Tuning a minibinder against an Actinomycetes peptidase

The site on this Actinomycetes peptidase mixes oily side chains, charged groups and the backbone of a strand. A binder has to cover nonpolar surface while compensating the polar groups that it pulls away from water. All structures and binding effects described here were computed rather than measured.

Target sequence: MRRSRAQRFDDLVIASIERLTREWREQLAKIEFAVEDVPTLDDWTHDWVPLARAFASTGPLPARIVIFRRPIETRAISVQGLRELVNDVVVEQIAEMFGVEPEDVDPSYGKNH

Starting minibinder, 73 residues: ELSPEERRAEMLAGLREMSEYADLLPLLTDEEWSIYIRVRIRLFSGSGSPEDFSEEDYEAFKKIAEKILEKAQ

Modelled complex:
């Protein structure tokens, strides 16, 4: 099956999560990761477009991190830049959710800027 | 043979069951973890379709789910 542009973006998100150290696997299993093309009006203000959003668990629904494909693709200027931006966004959302620094999630965070 | 929609539904159910045993997921090999993460992301992506999962992906995921559920004993 041929991969679409959206499926190739999903692969970057997958790669960003799967490379995290084994000690994060239990916590990551409790989070629903999703990729959506664009944020809804409820996700952003008039002044900027978010690259991702995190949502706390609600009743039976797990905590969620949603990565927004189109805003990230628009910000990135190269294939390598896209991969690096996706990594940074994913790590930042995980760090924010657990109240830690991005470097605690991924020791390499920020070193390719 | 299950349809793509039926495979997707079974994978979602299996994923939900495995989430109750998150403390067992460190037991997965790196290869199994990679398959697990791939399935999770694709199931919840707005761009995904039932046909995004090959029969091999489905069988690999079932084996992982069975492993975790057996150990959850």
């Amino acid at each position: 099956m041929r991969r679409s542009r959206a499926q190739r973006f999903d692969d970057l998100v997958i790669a960003s999560i799967e490379r995290l150290t084994r000690e994060w696997r239990e916590q990551l299993a409790k989070i629903e990761f999703a990729v959506e093309d664009v944020p809804t009006l409820d996700d952003w203000t008039h002044d900027w477009v978010p690259l991702a959003r995190a949502f706390a668990s609600t009743g039976p629904l797990p905590a969620r991190i949603v990565i927004f494909r189109r805003p990230i693709e628009t910000r990135a200027i190269s294939v390598q830049g896209l991969r690096e931006l996706v990594n940074d966004v994913v790590v930042e959302q995980i760090a924010e959710m657990f109240g830690v620094e991005p470097e605690d999630v991924d020791p390499s965070y920020g070193k390719n800027h | 043979e299950l349809s793509p929609e039926e495979r997707r539904a079974e994978m979602l159910a299996g994923l939900r069951e495995m989430s109750e045993y998150a403390d067992l997921l460190p037991l997965l090999t790196d290869e199994e973890w990679s398959i697990y993460i791939r399935v999770r992301i694709r199931l919840f992506s707005g761009s995904g379709s039932p046909e995004d999962f090959s029969e091999e992906d489905y069988e690999a995921f079932k084996k992982i789910a069975e492993k975790i559920l057996e150990k959850a004993q």

Each mutant was made from the running best, initially the starting design, and compared with it.

1. Glu51→Asp shortened an acidic binder loop residue that had no lasting contact with the target. Predicted binding was essentially unchanged, and the mutation was dropped. Aspartate found no steady partner either, which probably explains why its length mattered little.

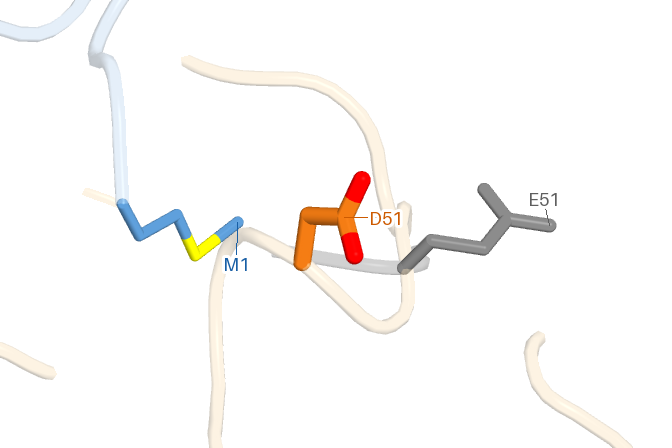
Glu51→Asp is shown near target Met1, with the old binder overlaid on the new pose, the old side chain gray, the new one orange and the target blue. The close-ups each come from a single predicted structure, whose polar contacts are dashed; the text counts only contacts that most of the models share.

2. Ala22→Pro and Phe44→His were made together. Ala22, in binder helix 2, lay against target Glu26 and Lys30, while Phe44, in helix 3, touched target Glu32 and Ala34. The pair was expected to make little difference and was not kept. Pro22 retained only Lys30, His44 retained only Glu32, and binder Arg40 lost its hydrogen bond to the target Ala29 backbone. Either these contacts were minor or the mutations offset each other.

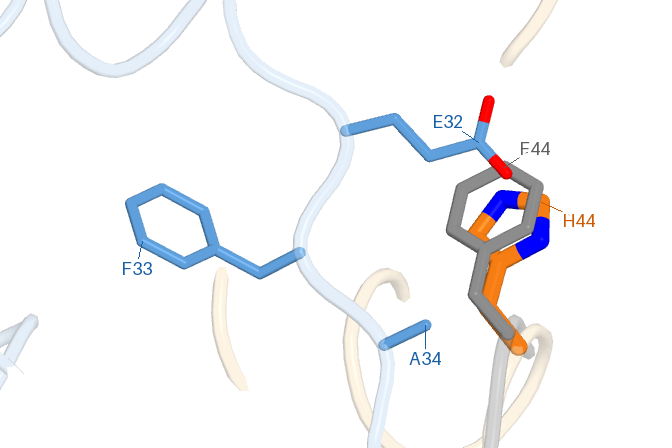
Phe44→His is shown with target Glu32, Phe33 and Ala34.

3. Asp23→Tyr put an aromatic ring at a helix 2 position that only grazed target Glu26. Predicted binding stayed level, so Asp23 remained. Tyrosine also just brushed Glu26, apparently burying too little to matter. A new hydrogen bond from binder Ser45 to the target Val35 backbone brought no evident benefit.

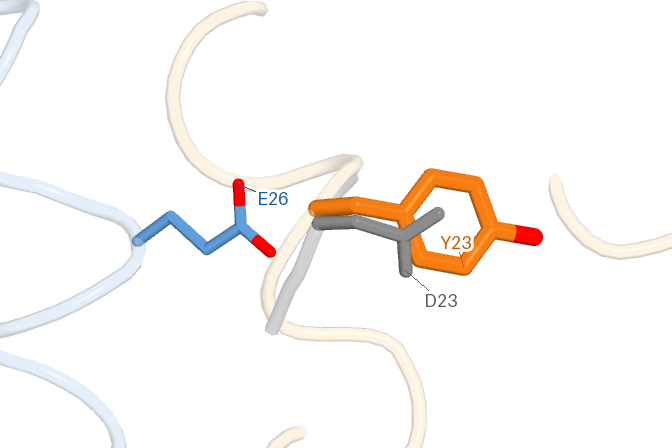
Asp23→Tyr is shown beside target Glu26.

4. Gly46→Ser added a small side chain to a loop residue that shared a backbone hydrogen bond with target Val35. Predicted binding was stronger, and this mutant became the running best. Ser46 kept that bond, binder Phe44 gained its own backbone bond to Val35, and binder Ile41 reached target Val13. Being less flexible than glycine, serine may have steadied the loop alongside the target strand.

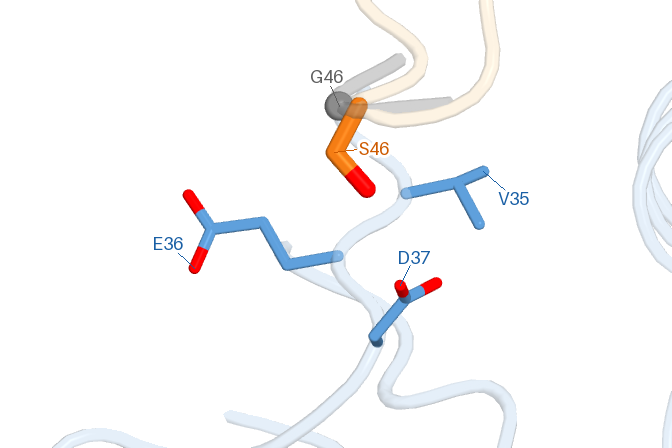
Gly46→Ser is shown with target Val35, Glu36 and Asp37.

5. Arg40→Trp replaced a helix 3 residue that touched target Ala29 and hydrogen-bonded to the backbone of target Leu28 and Ile31. With no appreciable change in predicted binding, arginine stayed. Tryptophan lay against target Ile31, Glu32 and Phe33 and bonded to the Phe33 backbone, while binder Asp23 settled against target Glu26. One set of contacts seems to have been traded for another of similar worth.

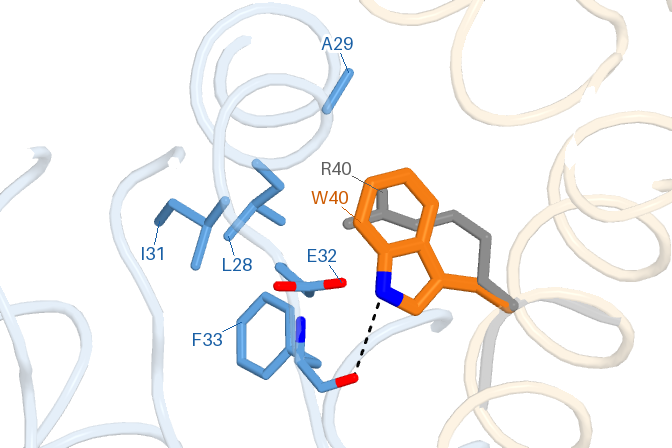
Arg40→Trp is shown with target Leu28, Ala29, Ile31, Glu32 and Phe33.

6. Ile37→Lys introduced a charge where helix 3 rested on target Ile14, Ile17 and Glu18. Predicted binding was far weaker, and the mutant was discarded. It could not be placed reliably on the target, so its contacts are unknown. Burying a charge against the isoleucines probably cost more than pairing with Glu18 could repay.

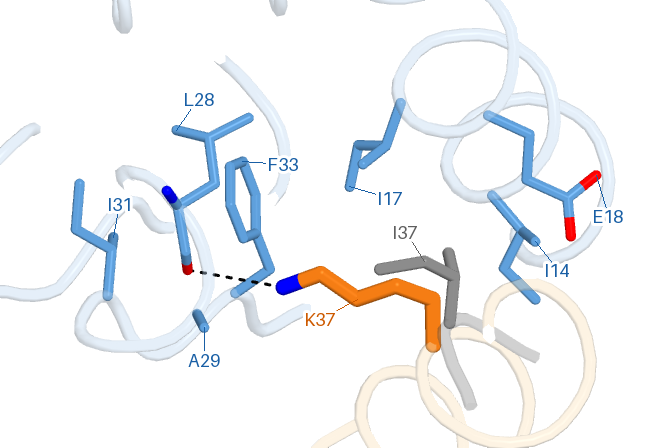
Ile37→Lys is shown with target residues including Ile14, Ile17 and Glu18.

7. Leu28→Tyr enlarged a binder loop residue whose backbone hydrogen-bonded to target Arg22 and Arg25. The mutation was expected to hurt and was left behind. Those bonds survived, but binder Arg40 lost target Leu28 and Ala29, and binder Ile41 lost target Val13. Meanwhile binder Tyr36 reached target Ala29, and binder Ser46 reached target Glu36. The larger ring may have shifted how helix 3 sat.

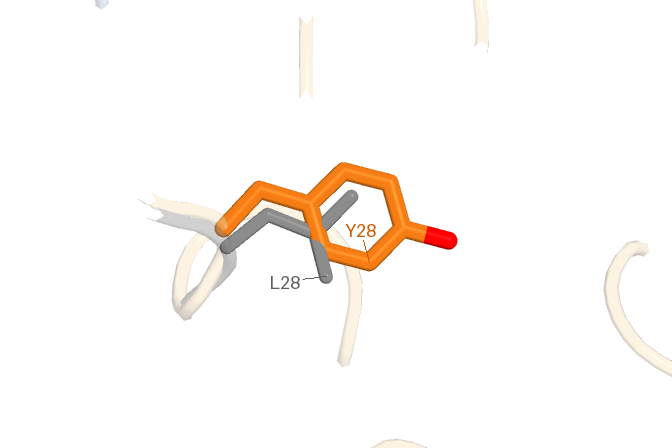
Leu28→Tyr is shown with no target residue near enough to draw.

8. Ile41→Lys changed a helix 3 residue nestled among target Val13, Ile14, Ile17 and Phe33. Predicted binding weakened sharply, so isoleucine was retained. No trustworthy model of the complex emerged. The likely reason is that these nonpolar side chains offer a charged amine nothing to replace its surrounding water.

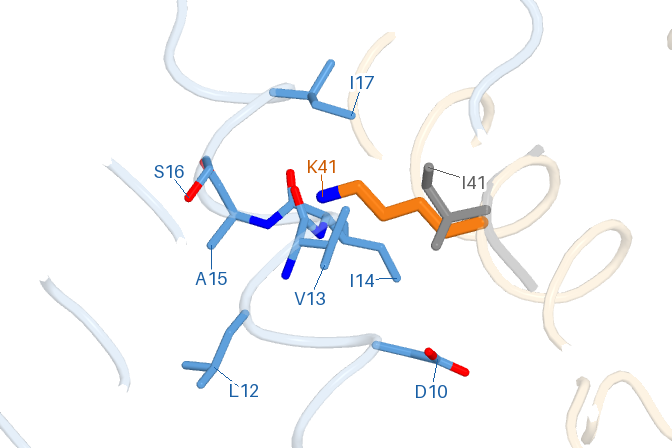
Ile41→Lys is overlaid on the earlier design's pose, with target residues including Val13, Ile14 and Ile17.

9. Phe44→Trp enlarged the ring lying on target Glu32 and Ala34, at a position whose backbone bonded to target Val35. The mutant had weaker predicted binding and was set aside. Tryptophan kept all the same partners, so the contacts do not explain the loss.

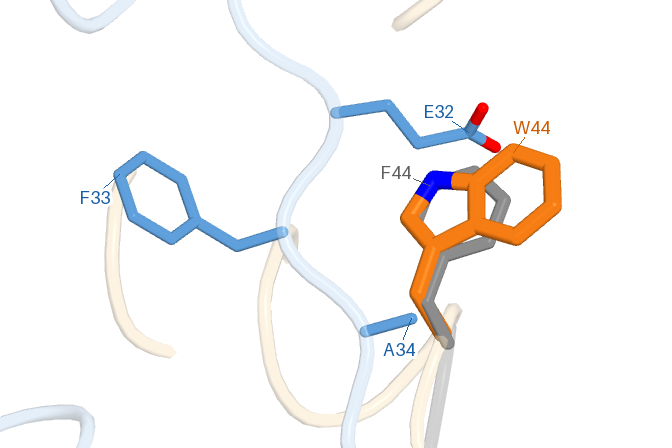
Phe44→Trp is shown with target Glu32, Phe33 and Ala34.

10. Asp23→Thr removed the charge from the residue that skimmed target Glu26. It was expected neither to help nor to hurt, and the running best stood. Threonine made fuller contact with Glu26, but taken with the tyrosine mutant, the result suggests that this position contributed little.

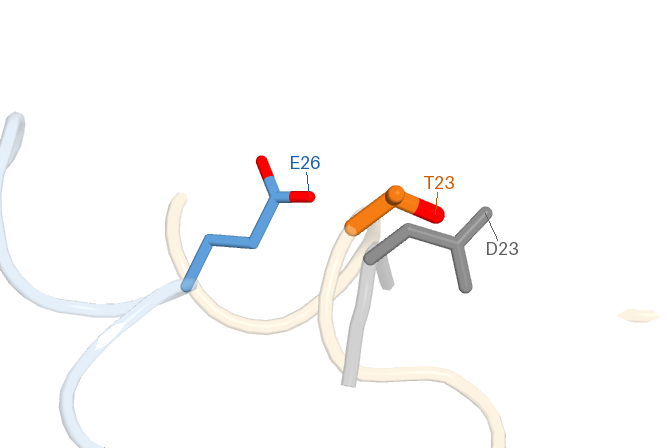
Asp23→Thr is shown beside target Glu26.

11. Ser45→Ile replaced a loop serine that hydrogen-bonded to target Asp10. Predicted binding fell, and serine stayed. Isoleucine touched target Asp10 and Val35 without that bond. Binder Ile37, Ile41 and Phe44 lost target Ile14, Val13 and Ala34, respectively, although binder Arg42 gained Ile14. Covering a carboxylate while removing its polar partner was probably unfavorable.

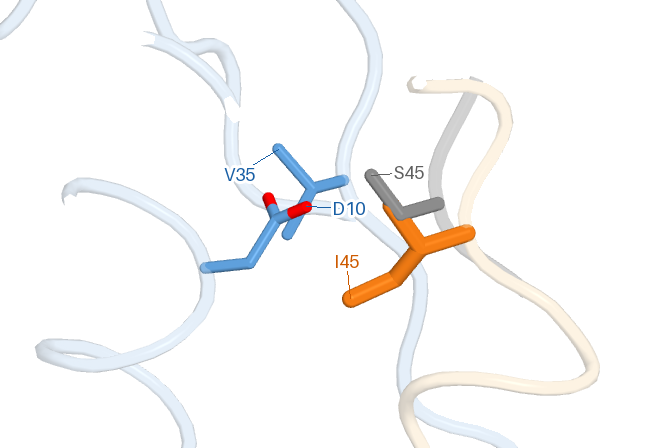
Ser45→Ile is shown with target Asp10 and Val35.

12. Trp33→Asn shrank a helix 3 side chain that spanned target Glu18, Arg25 and Leu28. This was expected to hurt greatly and was rejected. Asparagine touched only Arg25, and target Arg22 lost its hydrogen bonds to the backbone of binder Pro26 and Leu28 and its salt bridge with binder Asp30. Binder Ile37 did gain target Thr21. The broad indole ring probably both covered surface and held the neighboring polar network in place.

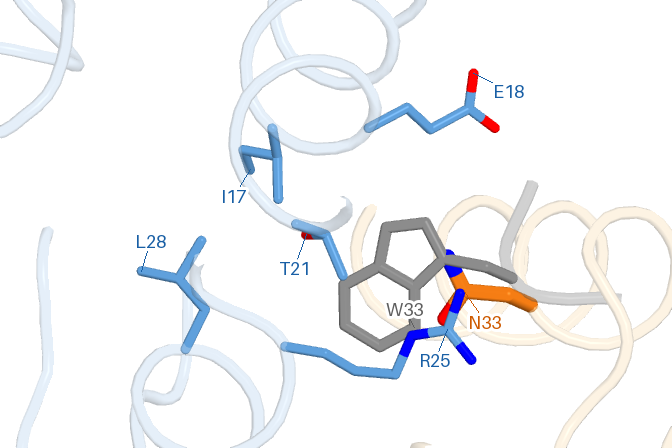
Trp33→Asn is shown with target Ile17, Glu18, Thr21, Arg25 and Leu28.

13. Leu28→Asp placed an acid at the binder position whose backbone held target Arg22 and Arg25. Predicted binding was weaker, so leucine remained. Asp28 bonded only to Arg22, binder Pro26 lost that arginine, and binder Arg40 lost target Leu28 and Ala29. New contacts, from binder Asp23 to target Lys30 and binder Tyr36 to target Ala29, did not compensate. Since tyrosine also fared poorly, leucine may have supported the binder's local shape.

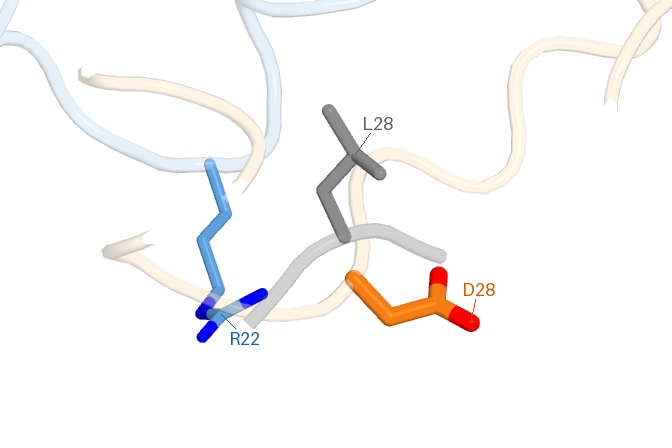
Leu28→Asp is shown near target Arg22.

14. Ala22→Pro was combined with Phe44→Arg. Ala22 touched target Lys30, while Phe44 lay on target Glu32 and Ala34 and bonded to the Val35 backbone. The pair was expected to help, and both entered the running best. Those contacts persisted, Arg44 added a salt bridge with Glu32, and binder Ser46 gained hydrogen bonds to target Asp37. Arginine can lie along a surface while pairing its charged tip, which plausibly explains the gain, but neither mutation was tested alone.

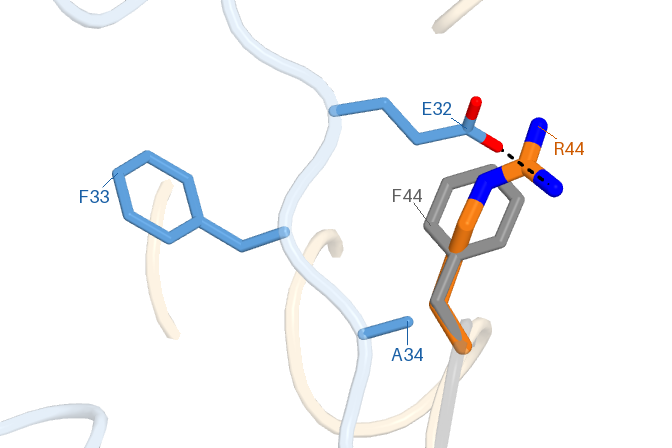
Phe44→Arg is shown with target Glu32, Phe33 and Ala34.

15. Arg40→Lys kept the positive charge of a residue that hydrogen-bonded to the backbone of target Leu28 and Ile31. Predicted binding strengthened, making this the running best. Lysine kept only the Ile31 bond but also lay against target Phe33, and binder Pro22 reached target Glu26. Tryptophan had touched Phe33 without benefit, so the advantage may lie in combining that contact with a slim chain bonded to Ile31.

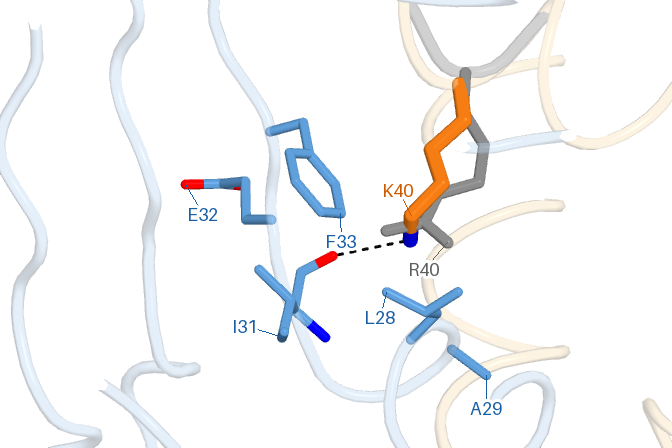
Arg40→Lys is shown with target Leu28, Ala29, Ile31, Glu32 and Phe33.

16. Ile41→Val trimmed the side chain seated among target Val13, Ile14, Ile17 and Phe33. Predicted binding was about the same, and isoleucine stayed. Valine reached only Val13 and Ile14. Set beside the lysine mutant, this suggests that nonpolar character mattered more here than exact size.

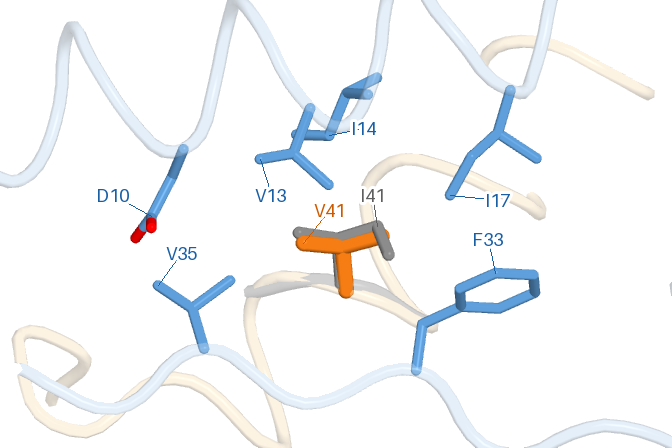
Ile41→Val is shown with target residues including Val13, Ile14, Ile17 and Phe33.

The best design overall was mutant 15, carrying Ala22→Pro, Arg40→Lys, Phe44→Arg and Gly46→Ser. Its predicted binding was far stronger than that of the starting design, and its interface was modelled with confidence.

Final sequence: ELSPEERRAEMLAGLREMSEYPDLLPLLTDEEWSIYIRVKIRLRSSSGSPEDFSEEDYEAFKKIAEKILEKAQ

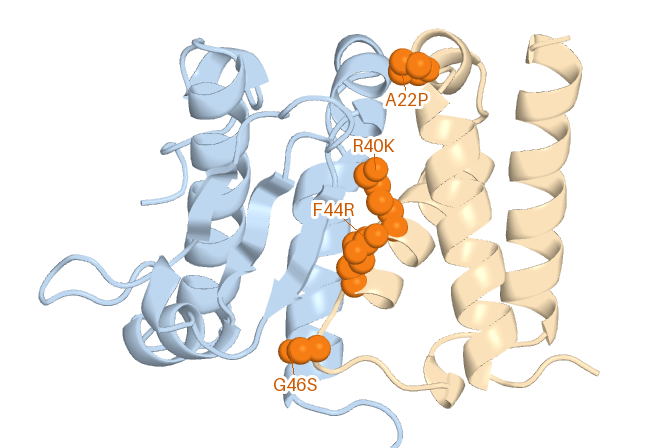
The whole final complex is shown with the target pale blue, the binder pale orange and the mutated side chains as orange spheres.

Against this target, the predictions favor a binder anchored by helix 3. They call for a broad ring such as Trp33 beside target Glu18, Arg25 and Leu28, and for nonpolar side chains at binder positions 37 and 41 over target Ile14 and Ile17. Nearby, they favor keeping binder Leu28, whose backbone joins binder Asp30 in holding target Arg22 and Arg25.

Along the target strand, the predictions favor Lys40 bonded to target Ile31, Ser46 beside target Val35, and Arg44 paired with target Glu32, the last tested only together with Pro22. Binder Ser45 suits target Asp10, while binder positions 23 and 51 appear tolerant. The changes to avoid most are lysine at 37 or 41 and a small polar residue at 33, followed by tyrosine or aspartate at 28, tryptophan at 44 and isoleucine at 45.